Reading the interface between a nanobody and a DUF4180 protein

The starting design is a nanobody that sits against a largely helical face of its target, a DUF4180 domain-containing protein from Chloroflexota. All structures and binding outcomes here are computed, not measured.

Target sequence: MADTLTTIQGVQMLVCAPDGKKLTGESEAVELIGETMYHGVDWILMPVERLDANFFQLKNRLAGHIIQKFVTYRKRLVILGDISSYVEQSSAFKAFVAETNRGTQIWFLKDLTELAARLEHMQQRECQ

Starting nanobody: EVQLVESGGGLVQAGGSLRLSCVASGITISGRFMAWYRQPPGNERDWVATIDGDDTFYADSVKGRFTVSRDNAKNTLYLQMNSLEPEDTATYYCWDGWSRIWGQGTLVTVSS

Predicted starting complex, target first:
């Protein structure tokens, strides 16, 4: 129902509710960034349901502009859910997801198991 | 100690204008991520507008009618509210993203 704070693998995250306001542009991104500052967190877990179809259409450049806001404010965004239909319909989007997932600030992940594995790997690097 | 003090609220008829002020002490507001929120009677707090550096962002419900700005010399954040509607009735709060401090709020009532 409402967005909540949850700790996953020792990382406190703003977990967006699936039925909340869709992330349709830069203003919605800035609103979320402000909420993370309010709660003192740097991580956002965004279910795919909070994104509309325009996010997945690379030619409109919306995904890039939204992602750049989170990068600029040093926030980490995890988009969680099944995006296989979008990936299968566009080789450009498939490449975009693969390239984005190589970084550390924006991740497209299928489920919480994959998120936990990614976080554990990152924490092992911090101990080094 | 950081304090934010809002003023400028009041009763106004629909179609009217008000300018809210938020005077800061204990911080210098220049360049900071700051925002206005509002809480309508009996409802949850809603985001209104954000200023970060020179960039401004607005909720859809206020775009084109409200303008956020700051005066660094007076250490004051402003919200210019034009073409006010009864739905704009709320207590308006100033917020600083760095310190995470809220003001105490100023009530705006828009009558039809």
């Amino acid at each position: 129902m409402a967005d909540t704070l949850t700790t996953i693998q020792g990382v406190q995250m703003l977990v967006c509710a699936p039925d909340g306001k869709k992330l349709t542009g830069e203003s919605e991104a800035v609103e979320l960034i402000g909420e993370t500052m309010y709660h003192g967190v740097d991580w956002i877990l965004m279910p795919v349901e909070r994104l509309d179809a325009n996010f997945f259409q690379l030619k409109n450049r919306l995904a890039g502009h939204i992602i750049q806001k989170f990068v600029t404010y040093r926030k980490r965004l995890v988009i969680l859910g099944d995006i296989s239909s979008y990936v299968e319909q566009s080789s450009a989007f498939k490449a975009f997801v693969a390239e984005t997932n190589r970084g550390t600030q924006i991740w497209f992940l299928k489920d919480l198991t994959e998120l936990a594995a990614r976080l554990e790997h990152m924490q092992q690097r911090e101990c080094q | 100690e950081v304090q934010l003090v809002e003023s400028g609220g009041g009763l106004v008829q629909a179609g009217g204008s008000l300018r809210l002020s938020c005077v800061a002490s204990g911080i210098t507001i220049s360049g900071r991520f700051m925002a206005w929120y509002r809480q309508p009677p009996g409802n949850e707090r809603d985001w209104v507008a954000t200023i970060d550096g020179d960039d401004t962002f607005y909720a859809d419900s206020v775009k084109g009618r409200f303008t956020v700005s700051r005066d660094n010399a007076k250490n004051t954040l402003y919200l210019q509210m034009n073409s006010l509607e009864p739905e704009d009735t709320a207590t308006y709060y100033c917020w600083d993203g760095w310190s995470r401090i809220w003001g105490q709020g100023t009530l705006v009532t828009v009558s039809s």

Numbering is sequential along each chain, not by an antibody scheme. The binder's Phe33 lies against target Val30, Ile33, Gly34, Met37 and Tyr73. CDR2 meets target Val30, Lys69 and Tyr73, while CDR3 covers target Met37 and Tyr38. From the framework, Trp47 rests on target Ser27 and Glu31, Trp102 rests on target Tyr38, and Asp60 sits near the similarly charged target Glu28.

Each variant is made from, and compared with, the template, meaning the best design so far.

Asp55 in CDR2 grazes target Lys69. What does mutating Asp55 to Glu do?

Prediction: The mutation is predicted to boost binding, and it enters the template. Glu55 forms a salt bridge with Lys69, probably because the extra methylene brings its carboxylate within reach.

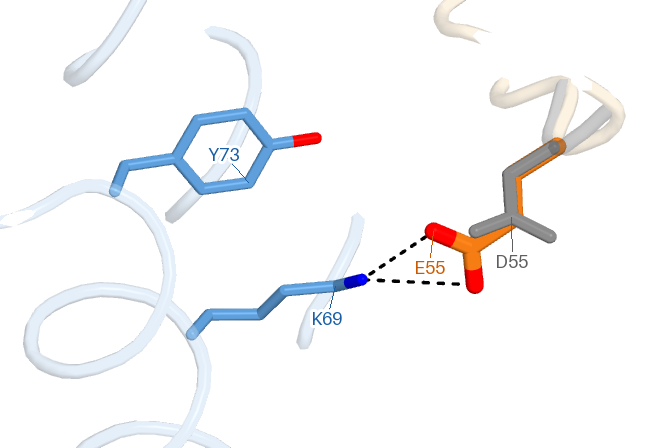
Asp55 to Glu beside target Lys69 and Tyr73, with the old side chain gray, the new one orange and target residues blue. Here and below, any dashes link polar atoms that lie close in one sampled model; some don't hold up in repeat predictions, and the text doesn't count them.

In CDR3, Gly97 brushes target Met37 and Trp98 has no lasting contact. What follows from Gly97 to Ala with Trp98 to Ser?

Prediction: Predicted affinity rises, and both mutations are kept. Ala97 now packs against Met37, while Ser98 has no steady partner. The added methyl may fill a gap, but the two contributions cannot be separated.

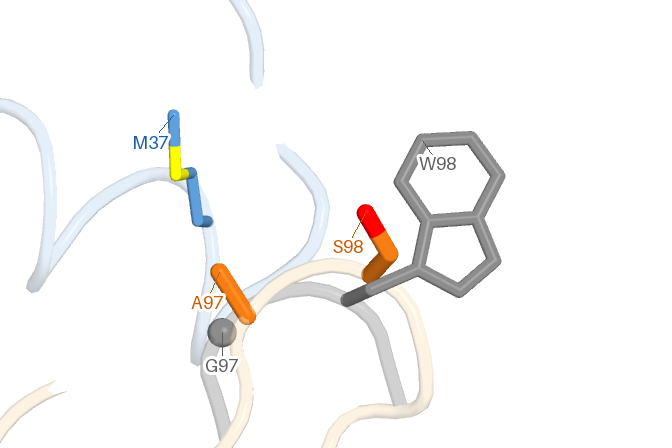
Gly97 to Ala and Trp98 to Ser, with target Met37.

Glu55 pairs with target Lys69, and Tyr58 in CDR2 skims target Ser27. How does Glu55 to Leu with Tyr58 to Asp fare?

Prediction: The pair is computed to be strongly unfavorable. Asp58 still skims Ser27, but Leu55 loses the salt bridge, a plausible though unisolated cause.

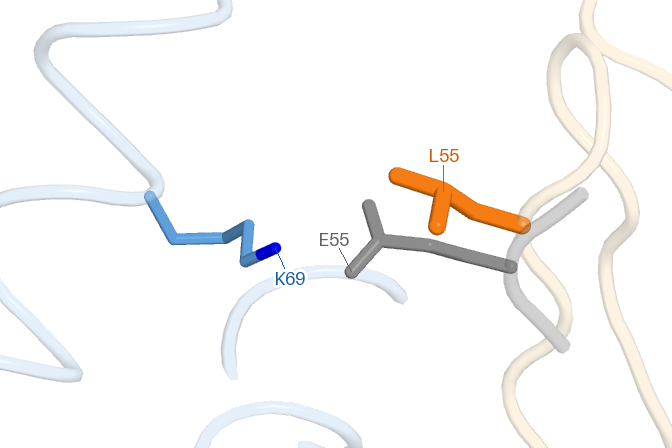
Glu55 to Leu, with target Lys69.

Phe33 in CDR1 covers target Val30, Gly34, Met37 and Tyr73, and Glu55 holds target Lys69. What about Phe33 to Thr with Glu55 to Pro?

Prediction: This variant is predicted to destabilize the complex greatly, and no reliable pose emerges. Losing the ring, losing the charge or constraining the loop with proline could each contribute.

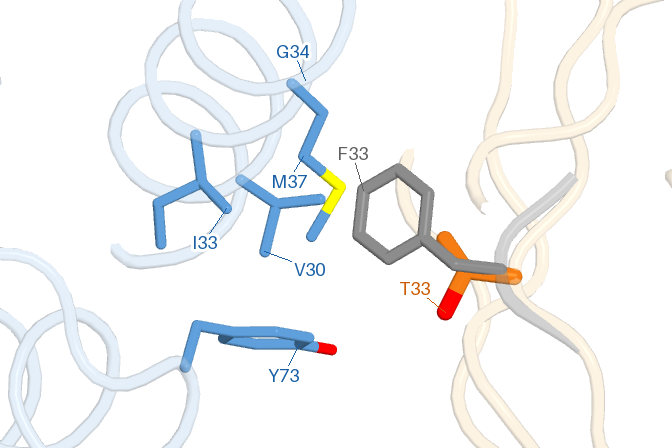
Phe33 to Thr, overlaid on the template's pose, with target Val30, Ile33, Gly34, Met37 and Tyr73.

Thr50 in CDR2 rests on target Val30. What is the effect of Thr50 to Met?

Prediction: Predicted affinity falls sharply, and the binder cannot be placed with confidence. Methionine may be too long for this space.

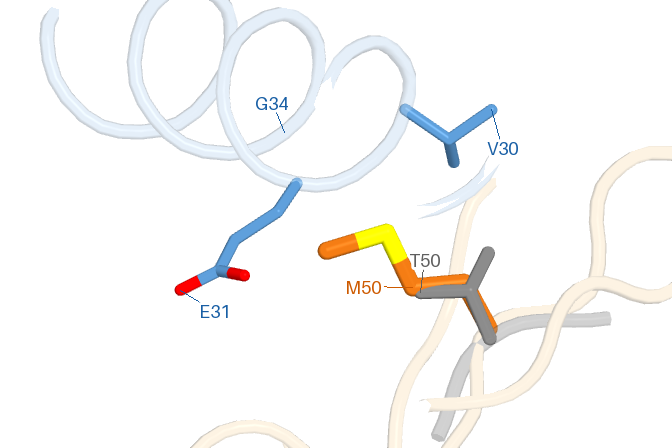
Thr50 to Met, with target Val30, Glu31 and Gly34.

Thr50 touches target Val30, and Phe57, also in CDR2, spans target Ser27, Val30 and Lys69. What comes of Thr50 to Ser with Phe57 to Leu?

Prediction: The predicted effect is strongly negative. The binder shifts, with Ser50 grazing target Tyr73 and Leu57 meeting target Thr72 and Tyr73. The Glu55 salt bridge and binder Asp52's hydrogen bond to Tyr73 disappear, suggesting that the original pair helps set the pose.

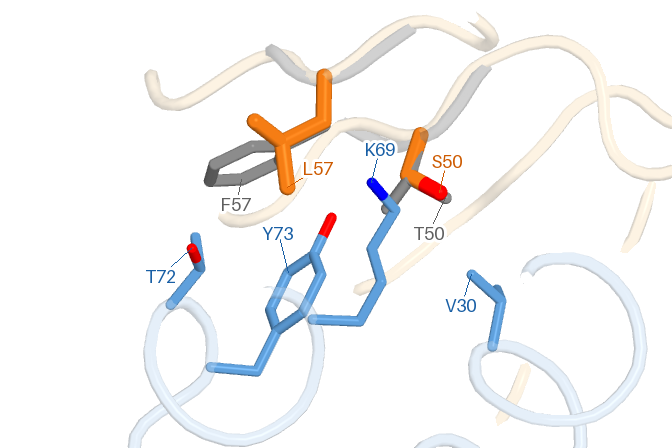
Thr50 to Ser and Phe57 to Leu, with the template overlaid on the new pose, near target Val30, Lys69, Thr72 and Tyr73.

Arg100 in CDR3 lightly contacts target Met37, Tyr38 and Gly40. What does Arg100 to Lys do?

Prediction: It is predicted to diminish binding. Lysine keeps the charge and the same light contacts, so these do not explain the result.

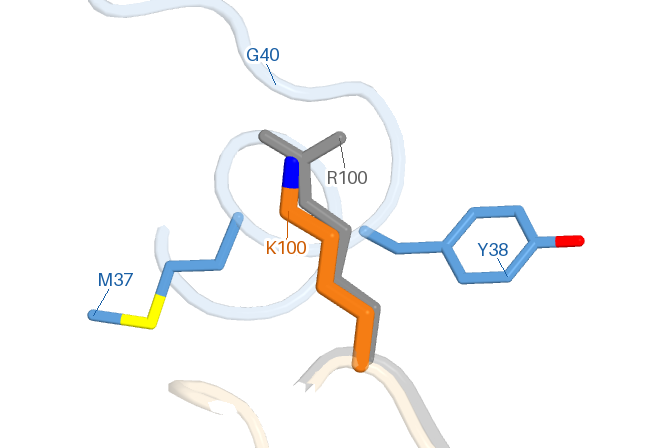
Arg100 to Lys, with target Met37, Tyr38 and Gly40.

Ala97 sits against target Met37. How does Ala97 to Met fare?

Prediction: The mutation is computed to be highly unfavorable, leaving no dependable pose. A space that accepts a methyl probably cannot hold a long side chain.

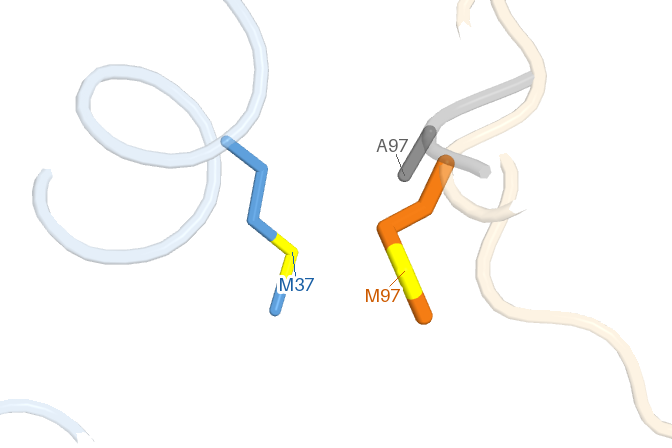
Ala97 to Met, with target Met37.

Glu55 bridges to target Lys69, and Arg100 brushes target Met37, Tyr38 and Gly40. What follows from Glu55 to Asp with Arg100 to Gly?

Prediction: Predicted affinity falls steeply. Neither new residue keeps a steady contact, and shortening either side chain may contribute.

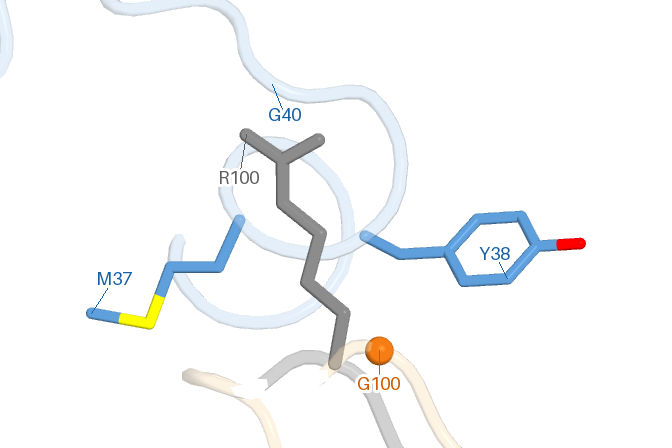
Arg100 to Gly, with target Met37, Tyr38 and Gly40.

Thr50 leans on target Val30. What does Thr50 to Ser do alone?

Prediction: It is predicted to destabilize the complex severely. Ser50 hydrogen-bonds to target Tyr73 in a shifted pose, while binder Asp52 loses that tyrosine and binder Trp47 leaves target Glu31. Threonine's methyl, which serine lacks, probably helps seat the binder on Val30.

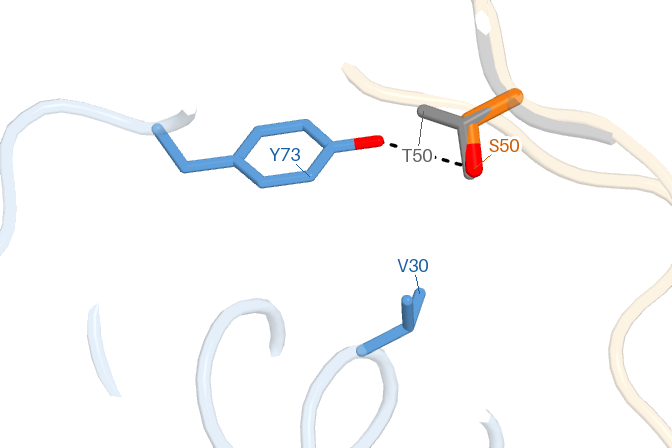
Thr50 to Ser, with the template overlaid on the new pose, near target Val30 and Tyr73.

Tyr58 skims target Ser27, and Arg100 grazes target Met37, Tyr38 and Gly40. What about Tyr58 to Asp with Arg100 to Gln?

Prediction: Predicted affinity is essentially unchanged, and the template stays. Asp58 still skims Ser27, Gln100 hydrogen-bonds to the backbone of Met37, and binder Trp95 loses contact with target Gly34. Gains and losses may cancel. Since Asp58 is tolerated here, Leu55 looks the likelier problem in their earlier pairing.

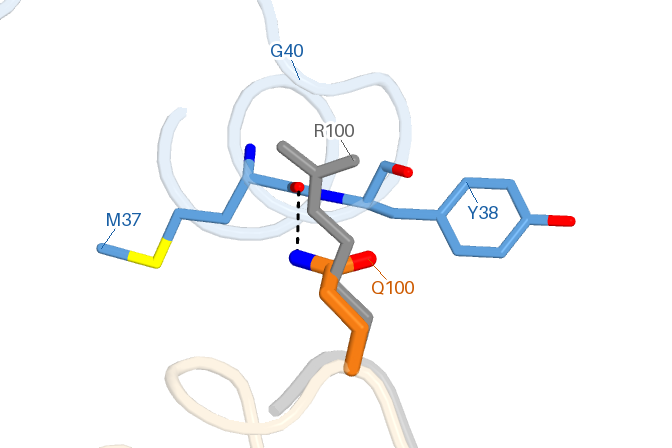
Arg100 to Gln, with target Met37, Tyr38 and Gly40.

Phe57 lies across target Ser27, Val30 and Lys69. What does Phe57 to Leu do alone?

Prediction: The predicted effect is negative. The pose shifts and Leu57 meets target Tyr73, while binder Thr50 leaves Val30 and binder Asp52 loses its hydrogen bond. A flat ring seems to span this patch better than a branched chain.

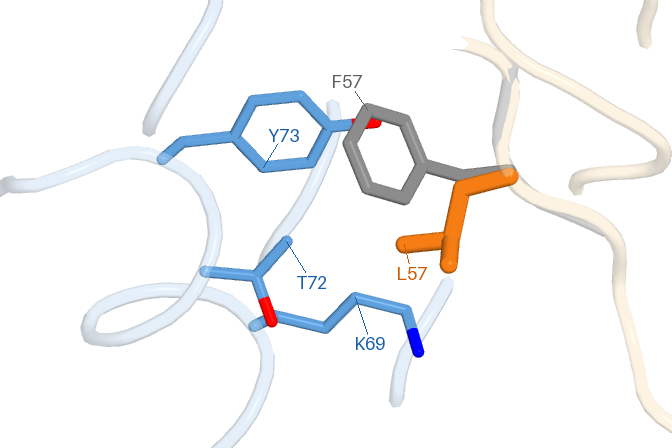
Phe57 to Leu, with the template overlaid on the new pose, near target Lys69, Thr72 and Tyr73.

Glu55 pairs with target Lys69. What comes of Glu55 to Asp by itself?

Prediction: The reversal is predicted to diminish binding. Asp55 has no lasting contact, again suggesting that reach matters. The loss is smaller than when Gly100 came with it, implying that glycine there carries its own cost.

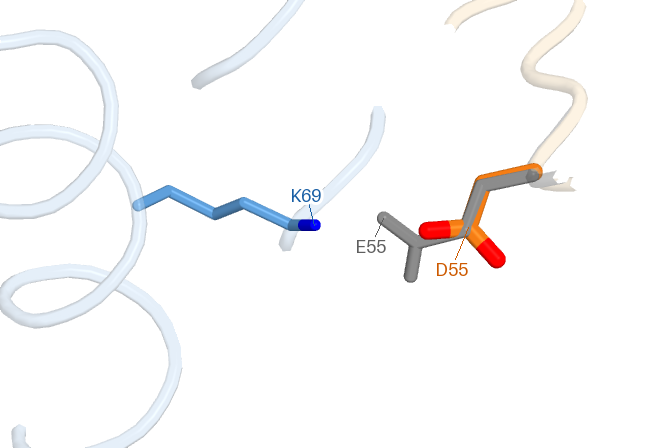
Glu55 to Asp, with target Lys69.

Trp95 in CDR3 presses on target Gly34, Met37 and Tyr38. How does Trp95 to Val fare?

Prediction: The mutation is predicted to stabilize the complex and joins the template. Val95 touches only Tyr38, but the binder's framework Tyr37 gains a hydrogen bond to target Glu35. Removing the bulky indole may let that pair approach.

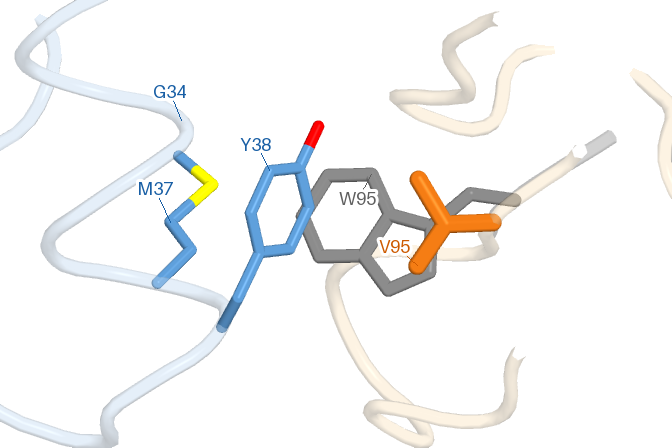
Trp95 to Val, with target Gly34, Met37 and Tyr38.

Glu55 bridges to target Lys69, and Phe57 covers target Ser27, Val30 and Lys69. What follows from Glu55 to Arg with Phe57 to Tyr?

Prediction: The computed effect is about neutral, so the template stays. Arg55 puts a positive charge near Lys69, while Tyr57 keeps the ring's packing and adds a hydrogen bond to that lysine. This bond may offset the lost salt bridge, though neither mutation is tested alone.

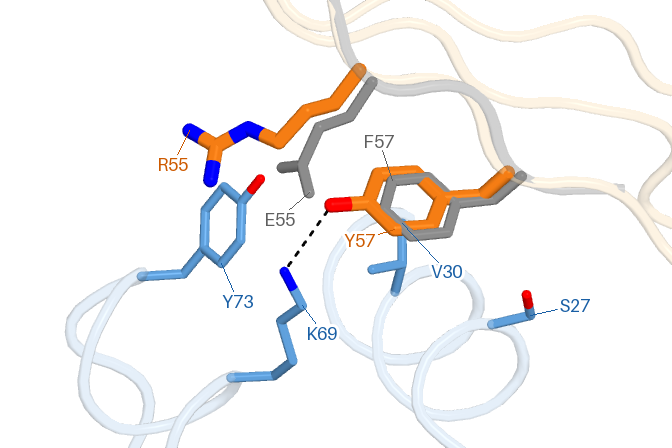
Glu55 to Arg and Phe57 to Tyr, with target Ser27, Val30, Lys69 and Tyr73.

Asp52 in CDR2 rests against target Tyr73 and hydrogen-bonds to it. What does Asp52 to Gln do?

Prediction: It is predicted to diminish binding greatly. Gln52 keeps both interactions, and binder Phe33 and Phe57 even add contacts with target Ile33 and Glu26, respectively. The contacts leave this loss unexplained.

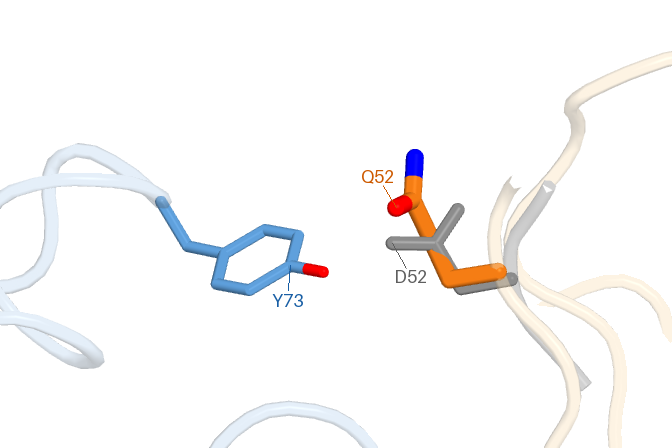
Asp52 to Gln, with target Tyr73.

Phe33 nestles among target Val30, Gly34, Met37 and Tyr73. What is the effect of Phe33 to His?

Prediction: Predicted affinity falls sharply, with no trustworthy pose. The smaller, more polar ring probably suits this hydrophobic patch poorly.

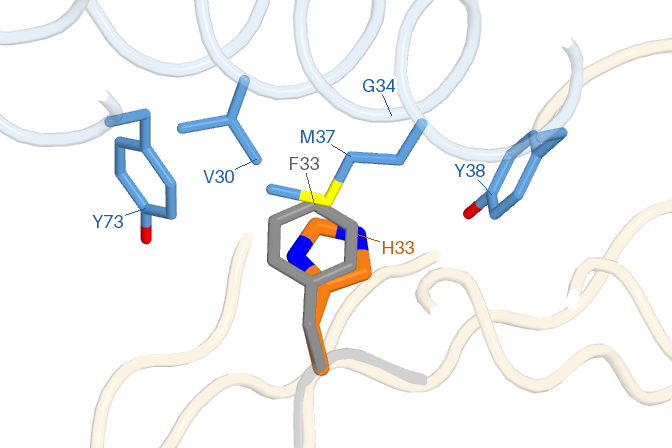
Phe33 to His, overlaid on the template's pose, with target Val30, Gly34, Met37, Tyr38 and Tyr73.

The best design overall carries Asp55 to Glu, Trp95 to Val, Gly97 to Ala and Trp98 to Ser. It is predicted to bind far better than the start, with a confidently modelled interface.

Final nanobody: EVQLVESGGGLVQAGGSLRLSCVASGITISGRFMAWYRQPPGNERDWVATIDGDETFYADSVKGRFTVSRDNAKNTLYLQMNSLEPEDTATYYCVDASSRIWGQGTLVTVSS

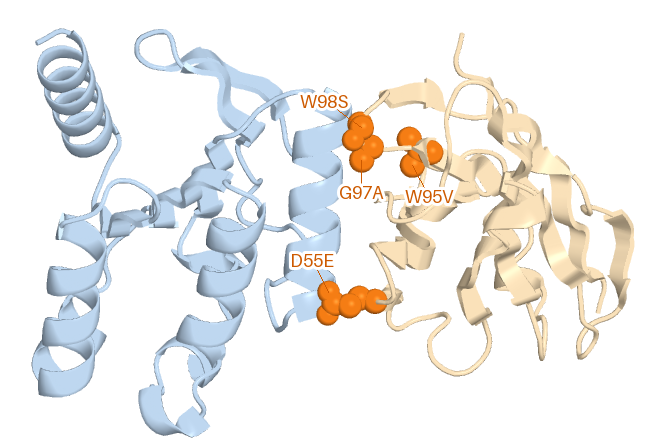
The final complex, with the target pale blue, the binder pale orange and side chains that differ from the start as orange spheres.

The predictions favor a binder centered on target Val30, Met37 and Tyr73, with a hydrophobic ring at binder position 33, threonine at 50, aspartate at 52 and an aromatic ring at 57. Glutamate at 55 is long enough to reach target Lys69, although Arg55 together with Tyr57 does about as well.

Against target Met37 and Tyr38, they favor the binder's compact Val95 and Ala97, the latter introduced together with Ser98, supported by framework Tyr37 and Trp102. Arginine is preferred to lysine at 100, and glutamine is tolerated there alongside Asp58. They argue against methionine at 50 or 97, serine at 50, leucine at 57, glutamine at 52, the shorter acid at 55 and smaller polar residues at 33.